Mutations in an antibody Fv against an aminotransferase-fold enzyme

The target is an aminotransferase class I/II-fold, pyridoxal phosphate-dependent enzyme from Pseudomonadota, and the sequence shown may be one domain of it: MIATRTTLSQQLTALGFEVLPSAANFIFVRHPAHDAASLAAELRAHSIIVRHFRQPRIEQYLRISIGSDAECAALVQVLTERVGA
The starting design is an antibody Fv, with each chain numbered sequentially from its first residue: VH: EVQLQESGPSLVKPSQTLSLTCSVTGDSVTNFARSWIRKFPGNKLEYMGYIRVNGITVYHPSLKSRISITRDTSKNQYYLQLNSVTTEDTATYYCARRYPGYWGQGTSVTVSS VL: DIVLTQSPATLSVTPGDSVSLSCRASQSILDLLHWYQQKSHESPRLLIKYATTRVSGIPSRFSGSGSGTDFTLSINSVETEDFGMYFCQQNADKLYTFGGGTKLEIK

Predicted structure:
């Protein structure tokens, strides 16, 4: 859990995501150049469910629950394809 | 560099099974979703299905009863099996990695008596 | 199924003309729409991803616009190597679909 959360946070930061500090089994992320609703929809097309809130102050954030290493790797792969280093 | 190459028969008889192989180089077959796409006479494309990084497959509903997509990590290959073919399955078949859009050269398959 | 309707089916132009190709989705797909080119005897090539983002190496005469249900691929000053088929493709749902294609041909 903690090691997986740390690895995921590092990978998303390398892709340009802002990752909020978290001690929970989830993280909050946003990307300044990519719309959260579009990211969530693309992840859902890959059967990867993240929470997207529609409230104005947090509408560009996604909540990502920390799953297995394999689930996190699949999520990172989809996002790498989208934002590309 | 990433390359995908289709291989398999160019002629299959009706009611038989079409089996195609995609050989992947420059990339691991498990790093991205892997797709099979076909182009019919008349230039229409059909997304037949794909296998996700986690091994879950998604198939076009019209093909679901007779299609199978599998992979072999040790050979770095993935496969299309299409059962009970008819002349309507005559097409050029492509293996592809949708992002950033790597495609094989395509292989022409004719279904005929 | 999300249906993508491309128009026109065929577009006959002279090199140097500027053209617009249409793709309309049966429901909103946000920006999850991609444009491919397929020339005779070649595999499809990705031109535009996510409605508006030109893929590296694609000439600047190609541009994409639109979101939701209405999308356009524009080619400013068509060159002879641009003739061929153009397809839109969506990944807003697990069942990916293509449009029917637009053939760009020399007049």
């Amino acid at each position: 859990m903690i090691a997986t959360r740390t690895t995921l946070s590092q990978q998303l930061t390398a892709l340009g995501f802002e990752v909020l500090p978290s001690a929970a089994n989830f993280i909050f992320v946003r990307h300044p150049a990519h719309d959260a609703a579009s990211l969530a929809a693309e992840l859902r097309a890959h059967s990867i469910i993240v929470r997207h809130f529609r409230q104005p102050r947090i509408e560009q954030y996604l909540r990502i629950s920390i799953g297995s290493d394999a689930e996190c790797a699949a999520l990172v792969q989809v996002l790498t394809e989208r934002v590309g280093a | 560099e990433v390359q995908l190459q289709e291989s398999g028969p160019s002629l299959v008889k009706p009611s038989q099974t079409l089996s195609l192989t995609c050989s992947v180089t420059g990339d691991s077959v498990t790093n991205f979703a892997r797709s099979w796409i076909r182009k019919f006479p008349g230039n229409k494309l059909e997304y037949m299905g794909y296998i996700r990084v986690n091994g879950i497959t998604v198939y076009h509903p019209s093909l679901k009863s007779r299609i199978s997509i599998t992979r072999d990590t040790s050979k770095n290959q993935y496969y299309l099996q299409l059962n009970s073919v008819t002349t309507e399955d005559t097409a050029t078949y492509y293996c592809a990695r949708r992002y950033p859009g790597y495609w094989g050269q395509g292989t022409s398959v004719t279904v005929s008596s | 199924d999300i249906v993508l309707t491309q128009s026109p089916a065929t577009l006959s132009v002279t090199p140097g003309d500027s053209v617009s190709l249409s793709c309309r989705a049966s429901q909103s797909i946000l920006d999850l729409l991609h444009w491919y080119q397929q020339k005779s005897h070649e595999s499809p090539r990705l031109l535009i991803k996510y409605a508006t983002t030109r893929v590296s190496g694609i000439p600047s005469r190609f541009s994409g616009s639109g979101s939701g249900t209405d999308f356009t691929l524009s080619i400013n000053s068509v060159e002879t190597e641009d003739f061929g088929m153009y397809f839109c493709q969506q990944n807003a749902d697990k069942l990916y679909t293509f449009g029917g294609g637009t053939k760009l041909e020399i007049k």
Everything here is computed, not measured: the structures are modelled, and the outcomes are predictions of binding drawn from a model's view of the interface.

Problem: The first candidate changes two neighbours in CDR-L3 of the starting design, light-chain D93Y and K94L. Asp93 and Lys94 each make only slight contact with the target's Ala45. What happens when both charged side chains give way to an aromatic and an aliphatic one?

Solution: The candidate is predicted to bind far worse, and the starting design remains the running best. The model settles on no reliable placement, so there are no new contacts to read. The old contacts are too slight to explain so large a drop.

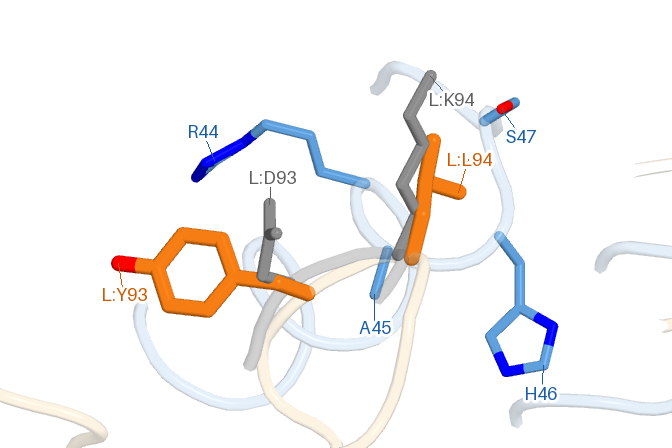
Light-chain D93Y and K94L near target Arg44, Ala45, His46 and Ser47, laid onto the earlier design's pose, with old side chains gray, new ones orange and target residues blue. Dashes in these pictures mark polar contacts in a single prediction; only those that persist from model to model count as bonds in the text.

Problem: Now take heavy-chain R52V in CDR-H2 with light-chain L32I in CDR-L1. Arg52 hydrogen-bonds to the backbone of target Ala45 and to Ser47, and lies against His46. Leu32 sits against Ala41 and Glu42. Can two aliphatic side chains do these jobs?

Solution: This candidate falls far behind in the prediction and is dropped. Its binding pose is not modelled with confidence. Valine has no polar group to replace arginine's hydrogen bonds, which probably matters, but the pair cannot show how much L32I contributes.

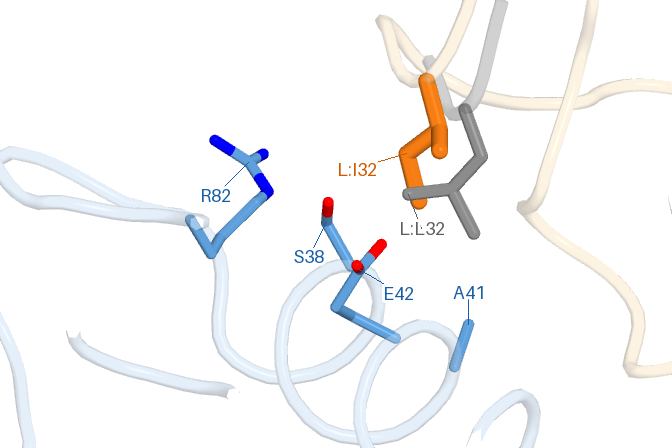
Light-chain L32I beside target Ser38, Ala41, Glu42 and Arg82.

Problem: Consider light-chain D31Y in CDR-L1 together with D93N in CDR-L3. Asp31 hydrogen-bonds to target Ser38 and forms a salt bridge with Arg82, while Asp93 only grazes Ala45. Does the interface need the negative charges?

Solution: Binding is predicted to weaken greatly, so neither mutation is kept. Once more the model gives no dependable pose. A likely factor is that tyrosine cannot supply the negative charge that pairs with Arg82, though D93N changes at the same time.

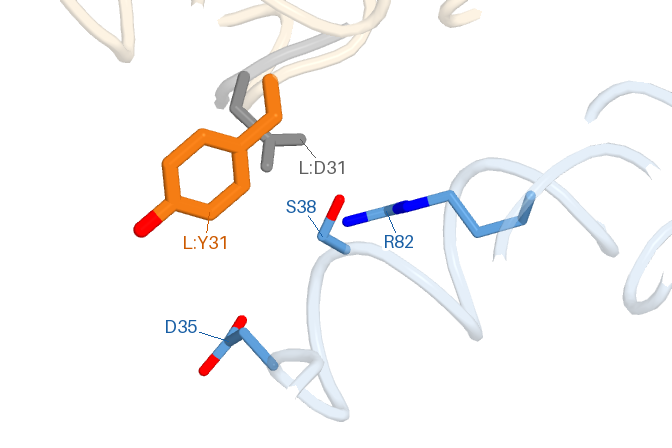
Light-chain D31Y near target Asp35, Ser38 and Arg82, laid onto the earlier design's pose.

Problem: The next candidate joins heavy-chain Y99T in CDR-H3 to light-chain Y96W in CDR-L3. Tyr99 rests against target Glu81, and Tyr96 hydrogen-bonds to His46. One aromatic ring disappears and another grows. What follows?

Solution: It is a far poorer predicted binder, and the running best stands. No trustworthy pose emerges. Threonine offers much less surface than tyrosine, which may cost contact at Glu81, but the result belongs to both mutations.

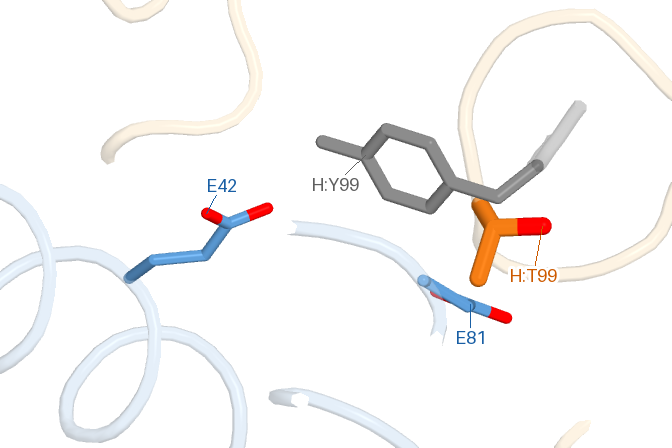
Heavy-chain Y99T near target Glu42 and Glu81, laid onto the earlier design's pose.

Problem: What if heavy-chain F32W in CDR-H1 is combined with light-chain D31A in CDR-L1? Phe32 packs against target Gln77 and Glu81. Asp31 holds its hydrogen bond to Ser38 and its salt bridge with Arg82.

Solution: The candidate comes out far behind in the prediction and is set aside, again without a confidently modelled pose. Alanine can make neither of the aspartate side chain's polar contacts, a plausible part of the loss. The effect of the larger tryptophan remains unknown.

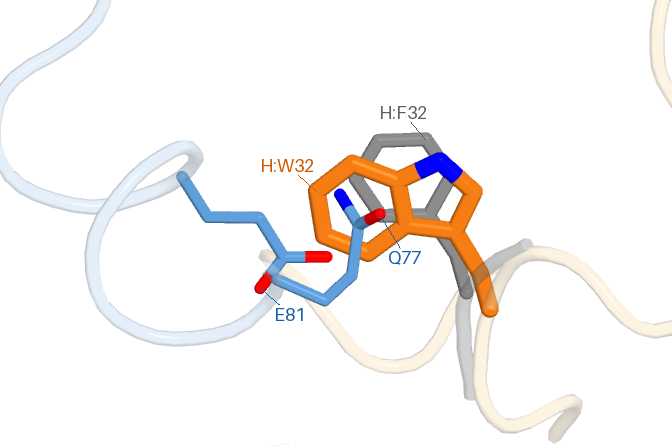
Heavy-chain F32W near target Gln77 and Glu81, laid onto the earlier design's pose.

Problem: Return to heavy-chain position 99, this time with Y99W, alongside light-chain K94S. Tyr99 still rests against target Glu81, and Lys94 still makes slight contact with Ala45. Does a bigger aromatic help here, with a small polar residue in CDR-L3?

Solution: This one comes out ahead in the prediction. Both mutations carry forward into a new running best. Trp99 now hydrogen-bonds to target Glu42, while Ser94 touches Ala45 as lightly as lysine did. Arg52 loses its hydrogen bond to the backbone of Ala45. Tryptophan's ring brings both bulk and a polar group, which may suit this spot, but the two mutations are not separated.

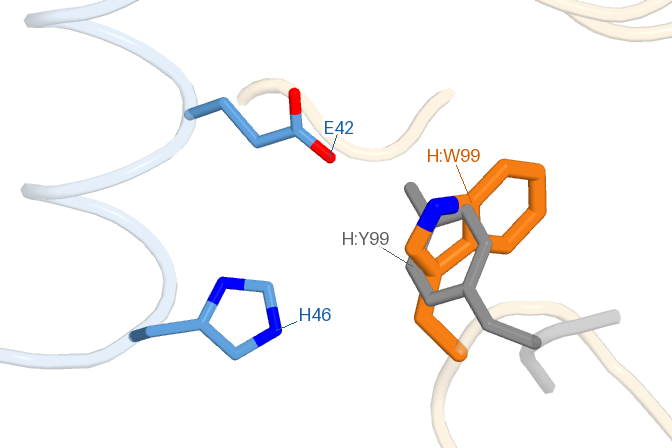
Heavy-chain Y99W near target Glu42 and His46, with the old binder laid onto the new pose.

Problem: On that design, heavy-chain F32L in CDR-H1 is paired with light-chain S94Q in CDR-L3. Phe32 now packs against target Gln77, and Ser94 brushes Ala45. Is a smaller hydrophobic side chain enough at 32, with a longer polar one at 94?

Solution: The pair is predicted to bind far worse, and the running best is unchanged. The model cannot place it reliably. The contacts do not say which mutation is responsible.

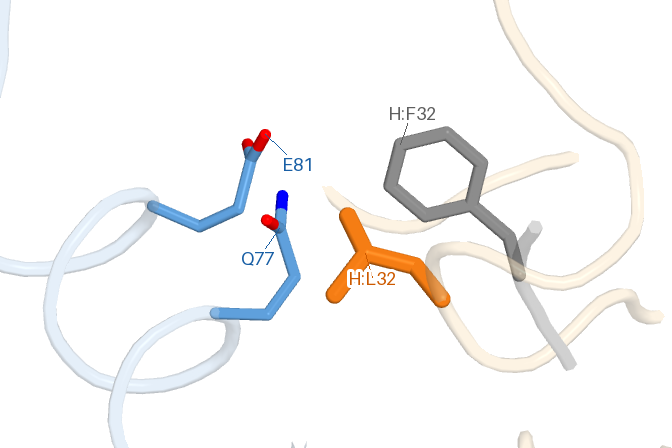
Heavy-chain F32L near target Gln77 and Glu81.

Problem: Three positions change next: heavy-chain N54A in CDR-H2, and light-chain A92G and S94G in CDR-L3. Asn54 has no steady contact with the target. Ala92 lightly touches Ala41 and Ala45, and Ser94 lightly touches Ala45. What does trimming all three do?

Solution: Binding is predicted to strengthen, and all three mutations are kept. Ala54 still has no steady contact, and both glycines only skim Ala45. Elsewhere, heavy-chain Arg98 gains a salt bridge with Glu81, while light-chain Asn91 loses its hydrogen bond to Glu42. Perhaps the small CDR-L3 residues ease the fit near Ala45, though the contacts do not prove it.

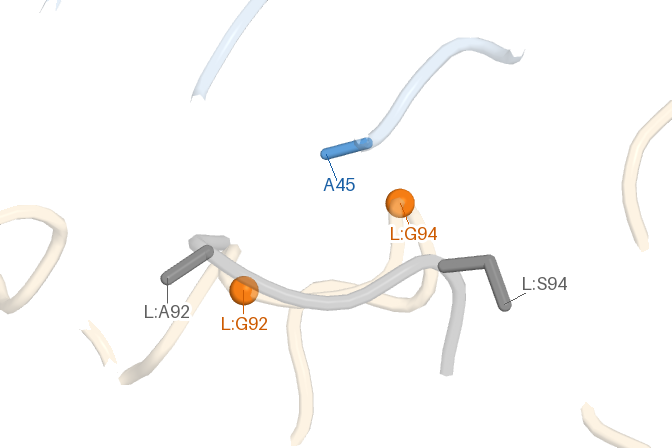
Light-chain A92G and S94G beside target Ala45.

Problem: In CDR-H1, heavy-chain T30S, F32L and A33M arrive together. Thr30 has no steady target contact, Phe32 now only grazes Glu81, and the backbone of Ala33 hydrogen-bonds to Glu81. How does the reshaped loop fare?

Solution: It is a better predicted binder, so the three mutations join the running best. Leu32 packs against target Glu81, and Met33 does too while keeping its backbone hydrogen bond. Ser30 remains without steady contact. Arg52 gains a hydrogen bond to the backbone of Ala74, whereas Arg98 loses its salt bridge with Glu81. The longer methionine side chain probably adds useful contact, but the trio shares the credit.

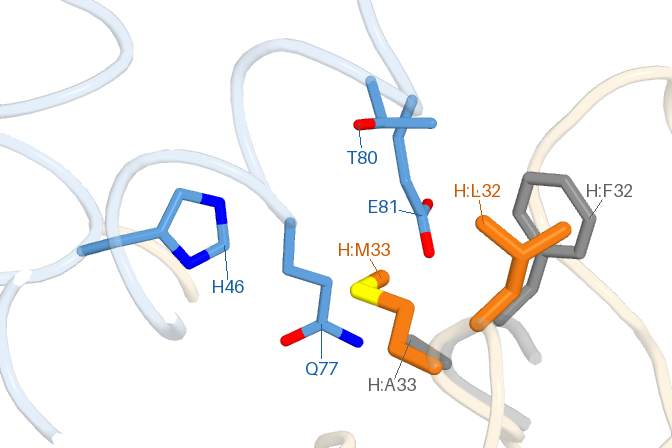
Heavy-chain F32L and A33M near target His46, Gln77, Thr80 and Glu81.

Problem: Two tyrosines are now replaced, by heavy-chain Y50N in CDR-H2 and light-chain Y50K in CDR-L2. Heavy-chain Tyr50 hydrogen-bonds to and packs against target His46. Light-chain Tyr50 hydrogen-bonds to Glu42 and packs on Glu42 and Arg82. Can polar or charged side chains without a ring stand in?

Solution: The prediction puts this candidate far behind, and both tyrosines stay. No confident pose is available to show new contacts. Losing two aromatic surfaces is a reasonable suspect, and lysine also brings positive charge near Arg82.

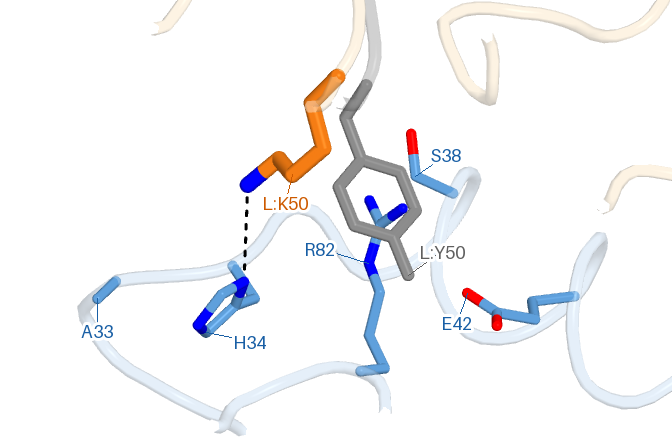
Light-chain Y50K near target Ala33, His34, Ser38, Glu42 and Arg82.

Problem: Next come heavy-chain V53N in CDR-H2, heavy-chain R98K in CDR-H3 and light-chain N91D in CDR-L3. Val53 packs on target Gln77 and hydrogen-bonds to it through its backbone. Arg98 forms a salt bridge with Glu42, and Asn91 hydrogen-bonds to His46. Do these swaps add up to a gain or a loss?

Solution: Neither, as the candidate is predicted to bind about as well as the running best, which stays as it was. Asn53 keeps the old contacts and adds a side-chain hydrogen bond to Gln77. Lys98 has no steady target contact, and Asp91 places a like charge close to Glu42. Light-chain Tyr50 gains packing on Ala85, while Arg52 loses its hydrogen bond to the backbone of Ala74. Gains and losses may roughly cancel.

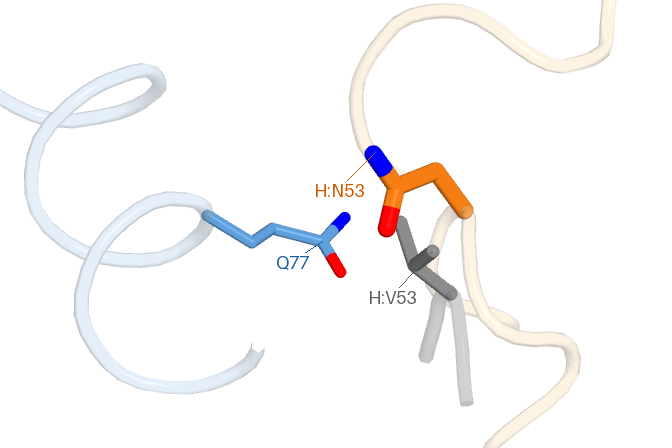
Heavy-chain V53N beside target Gln77.

Problem: Light-chain Y50Q in CDR-L2 now meets G92W in CDR-L3. Tyr50 still hydrogen-bonds to target Glu42 and packs on Glu42 and Arg82, while Gly92 barely reaches Ala45. Could glutamine keep the polar contact as tryptophan adds bulk nearby?

Solution: The candidate is a far poorer predicted binder and is not adopted. Its pose is unresolved. Glutamine lacks tyrosine's aromatic face, and a large residue replaces the smallest one at 92. Either change could hurt.

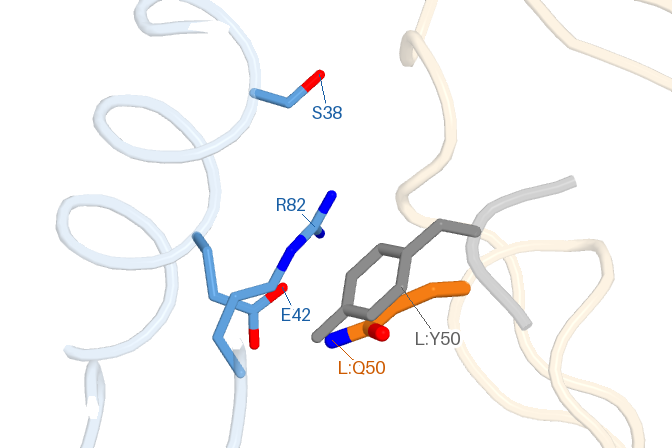
Light-chain Y50Q near target Ser38, Glu42 and Arg82.

Problem: Consider heavy-chain Y50N with light-chain D31Y and G92R. Tyr50 hydrogen-bonds to and packs on target His46, Asp31 now hydrogen-bonds to Ser38, and Gly92 lightly touches Ala45. What is the combined effect?

Solution: Binding is predicted to weaken greatly, and the running best holds. The model again finds no pose it can trust. Asparagine cannot replace tyrosine's aromatic packing, one probable cost among three changes.

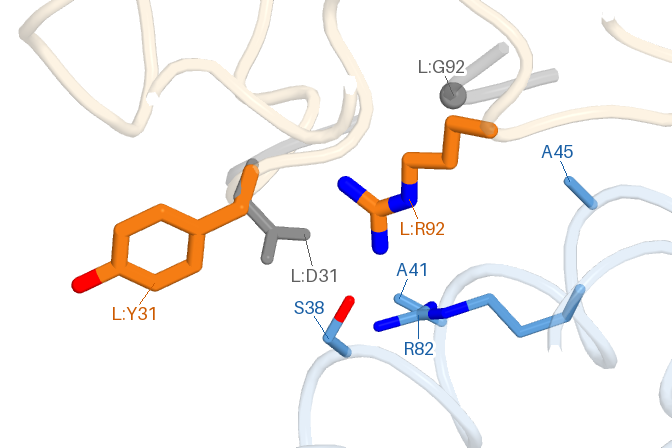
Light-chain D31Y and G92R near target Ser38, Ala41, Ala45 and Arg82, laid onto the earlier design's pose.

Problem: Now heavy-chain R52F joins light-chain L32R and Y96P. Arg52 packs on target His46 and hydrogen-bonds to the backbone of Ala74. Leu32 lies against Ala41 and Glu42, and Tyr96 both hydrogen-bonds to and packs on His46. Can the interface absorb all three?

Solution: By prediction it cannot: the candidate comes out far behind, with no dependable pose, and none of its mutations is retained. Phenylalanine and proline lack the polar side-chain groups that they replace, a likely contributor, but the share due to each mutation is hidden.

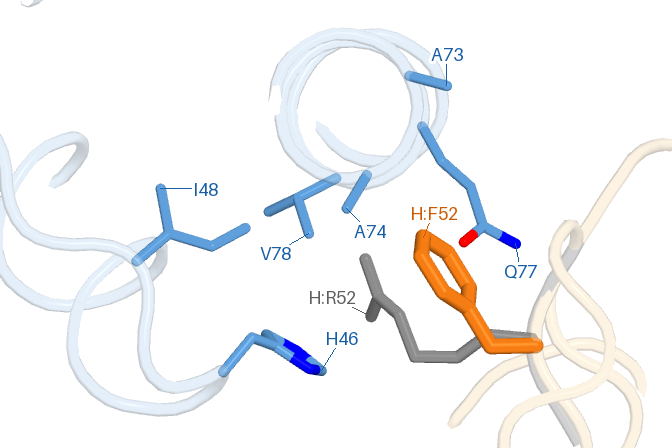
Heavy-chain R52F near target His46, Ile48, Ala73, Ala74, Gln77 and Val78, laid onto the earlier design's pose.

Problem: Finally for the heavy chain's first two loops, take L32G, M33A and R52L. Leu32 packs on target Glu81, as does Met33, whose backbone also hydrogen-bonds there. Arg52 keeps its contacts with His46 and the backbone of Ala74. What remains after the swap?

Solution: The candidate is predicted to bind far worse, and the running best is left intact. Here the new contacts are visible. Gly32 only skims Gln77 and Glu81, Ala33 retains just the backbone hydrogen bond, and Leu52 packs on Gln77. In the light chain, Tyr50 gains packing on Ala85, and Asn91 trades His46 for Glu42 as its hydrogen-bonding partner. Tyr96 no longer packs on His46. Lost side-chain surface and the lost arginine polar contact probably both count.

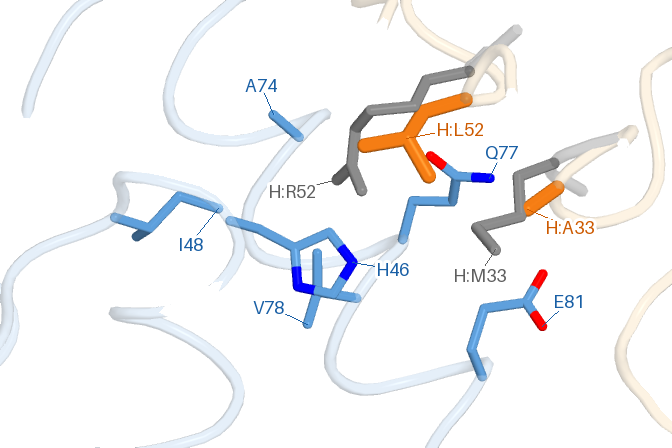
Heavy-chain M33A and R52L near target His46, Ile48, Ala74, Gln77, Val78 and Glu81.

The overall best is therefore the design carrying heavy-chain T30S, F32L, A33M, N54A and Y99W with light-chain A92G and K94G. It is predicted to bind far better than the start, though its modelled interface earns only moderate confidence: VH: EVQLQESGPSLVKPSQTLSLTCSVTGDSVSNLMRSWIRKFPGNKLEYMGYIRVAGITVYHPSLKSRISITRDTSKNQYYLQLNSVTTEDTATYYCARRWPGYWGQGTSVTVSS VL: DIVLTQSPATLSVTPGDSVSLSCRASQSILDLLHWYQQKSHESPRLLIKYATTRVSGIPSRFSGSGSGTDFTLSINSVETEDFGMYFCQQNGDGLYTFGGGTKLEIK

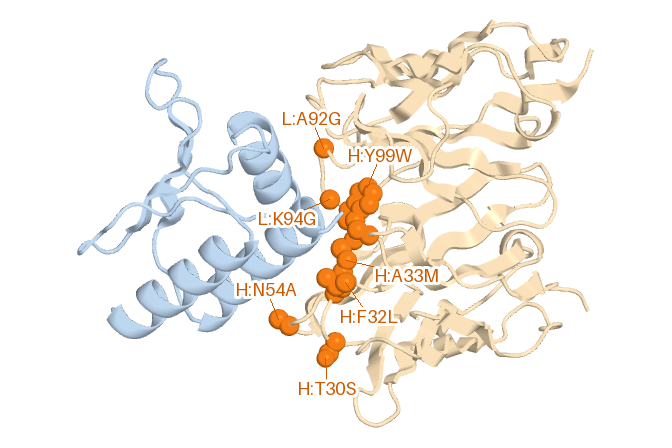
The whole final complex, with the target pale blue, the binder pale orange and the side chains that differ from the start shown as orange spheres.

What, then, does this target want from a binder? The predictions favor an aromatic residue at heavy-chain 99, tryptophan above all, near target Glu42, Glu81 and Ala85. They favor hydrophobic side chains at heavy-chain 32 and 33 against Glu81, with leucine and methionine doing well together. Arginine suits heavy-chain 52, where valine, phenylalanine and leucine all appear in losing combinations. Tyrosine is the safer choice at position 50 of both chains and at light-chain 96, facing His46, Glu42 and Arg82. Light-chain Asp31 and Leu32 also look worth keeping, beside Ser38 and Ala41.

Near Ala45, glycine is favored at light-chain 92 and 94, and bulky residues at 92 are best avoided. Heavy-chain 53 and 98 and light-chain 91 seem more tolerant, since changing them together costs little in the prediction, even with the Arg98 salt bridge gone. Nearly all these lessons come from mutations made in company, so each is a lean rather than a rule.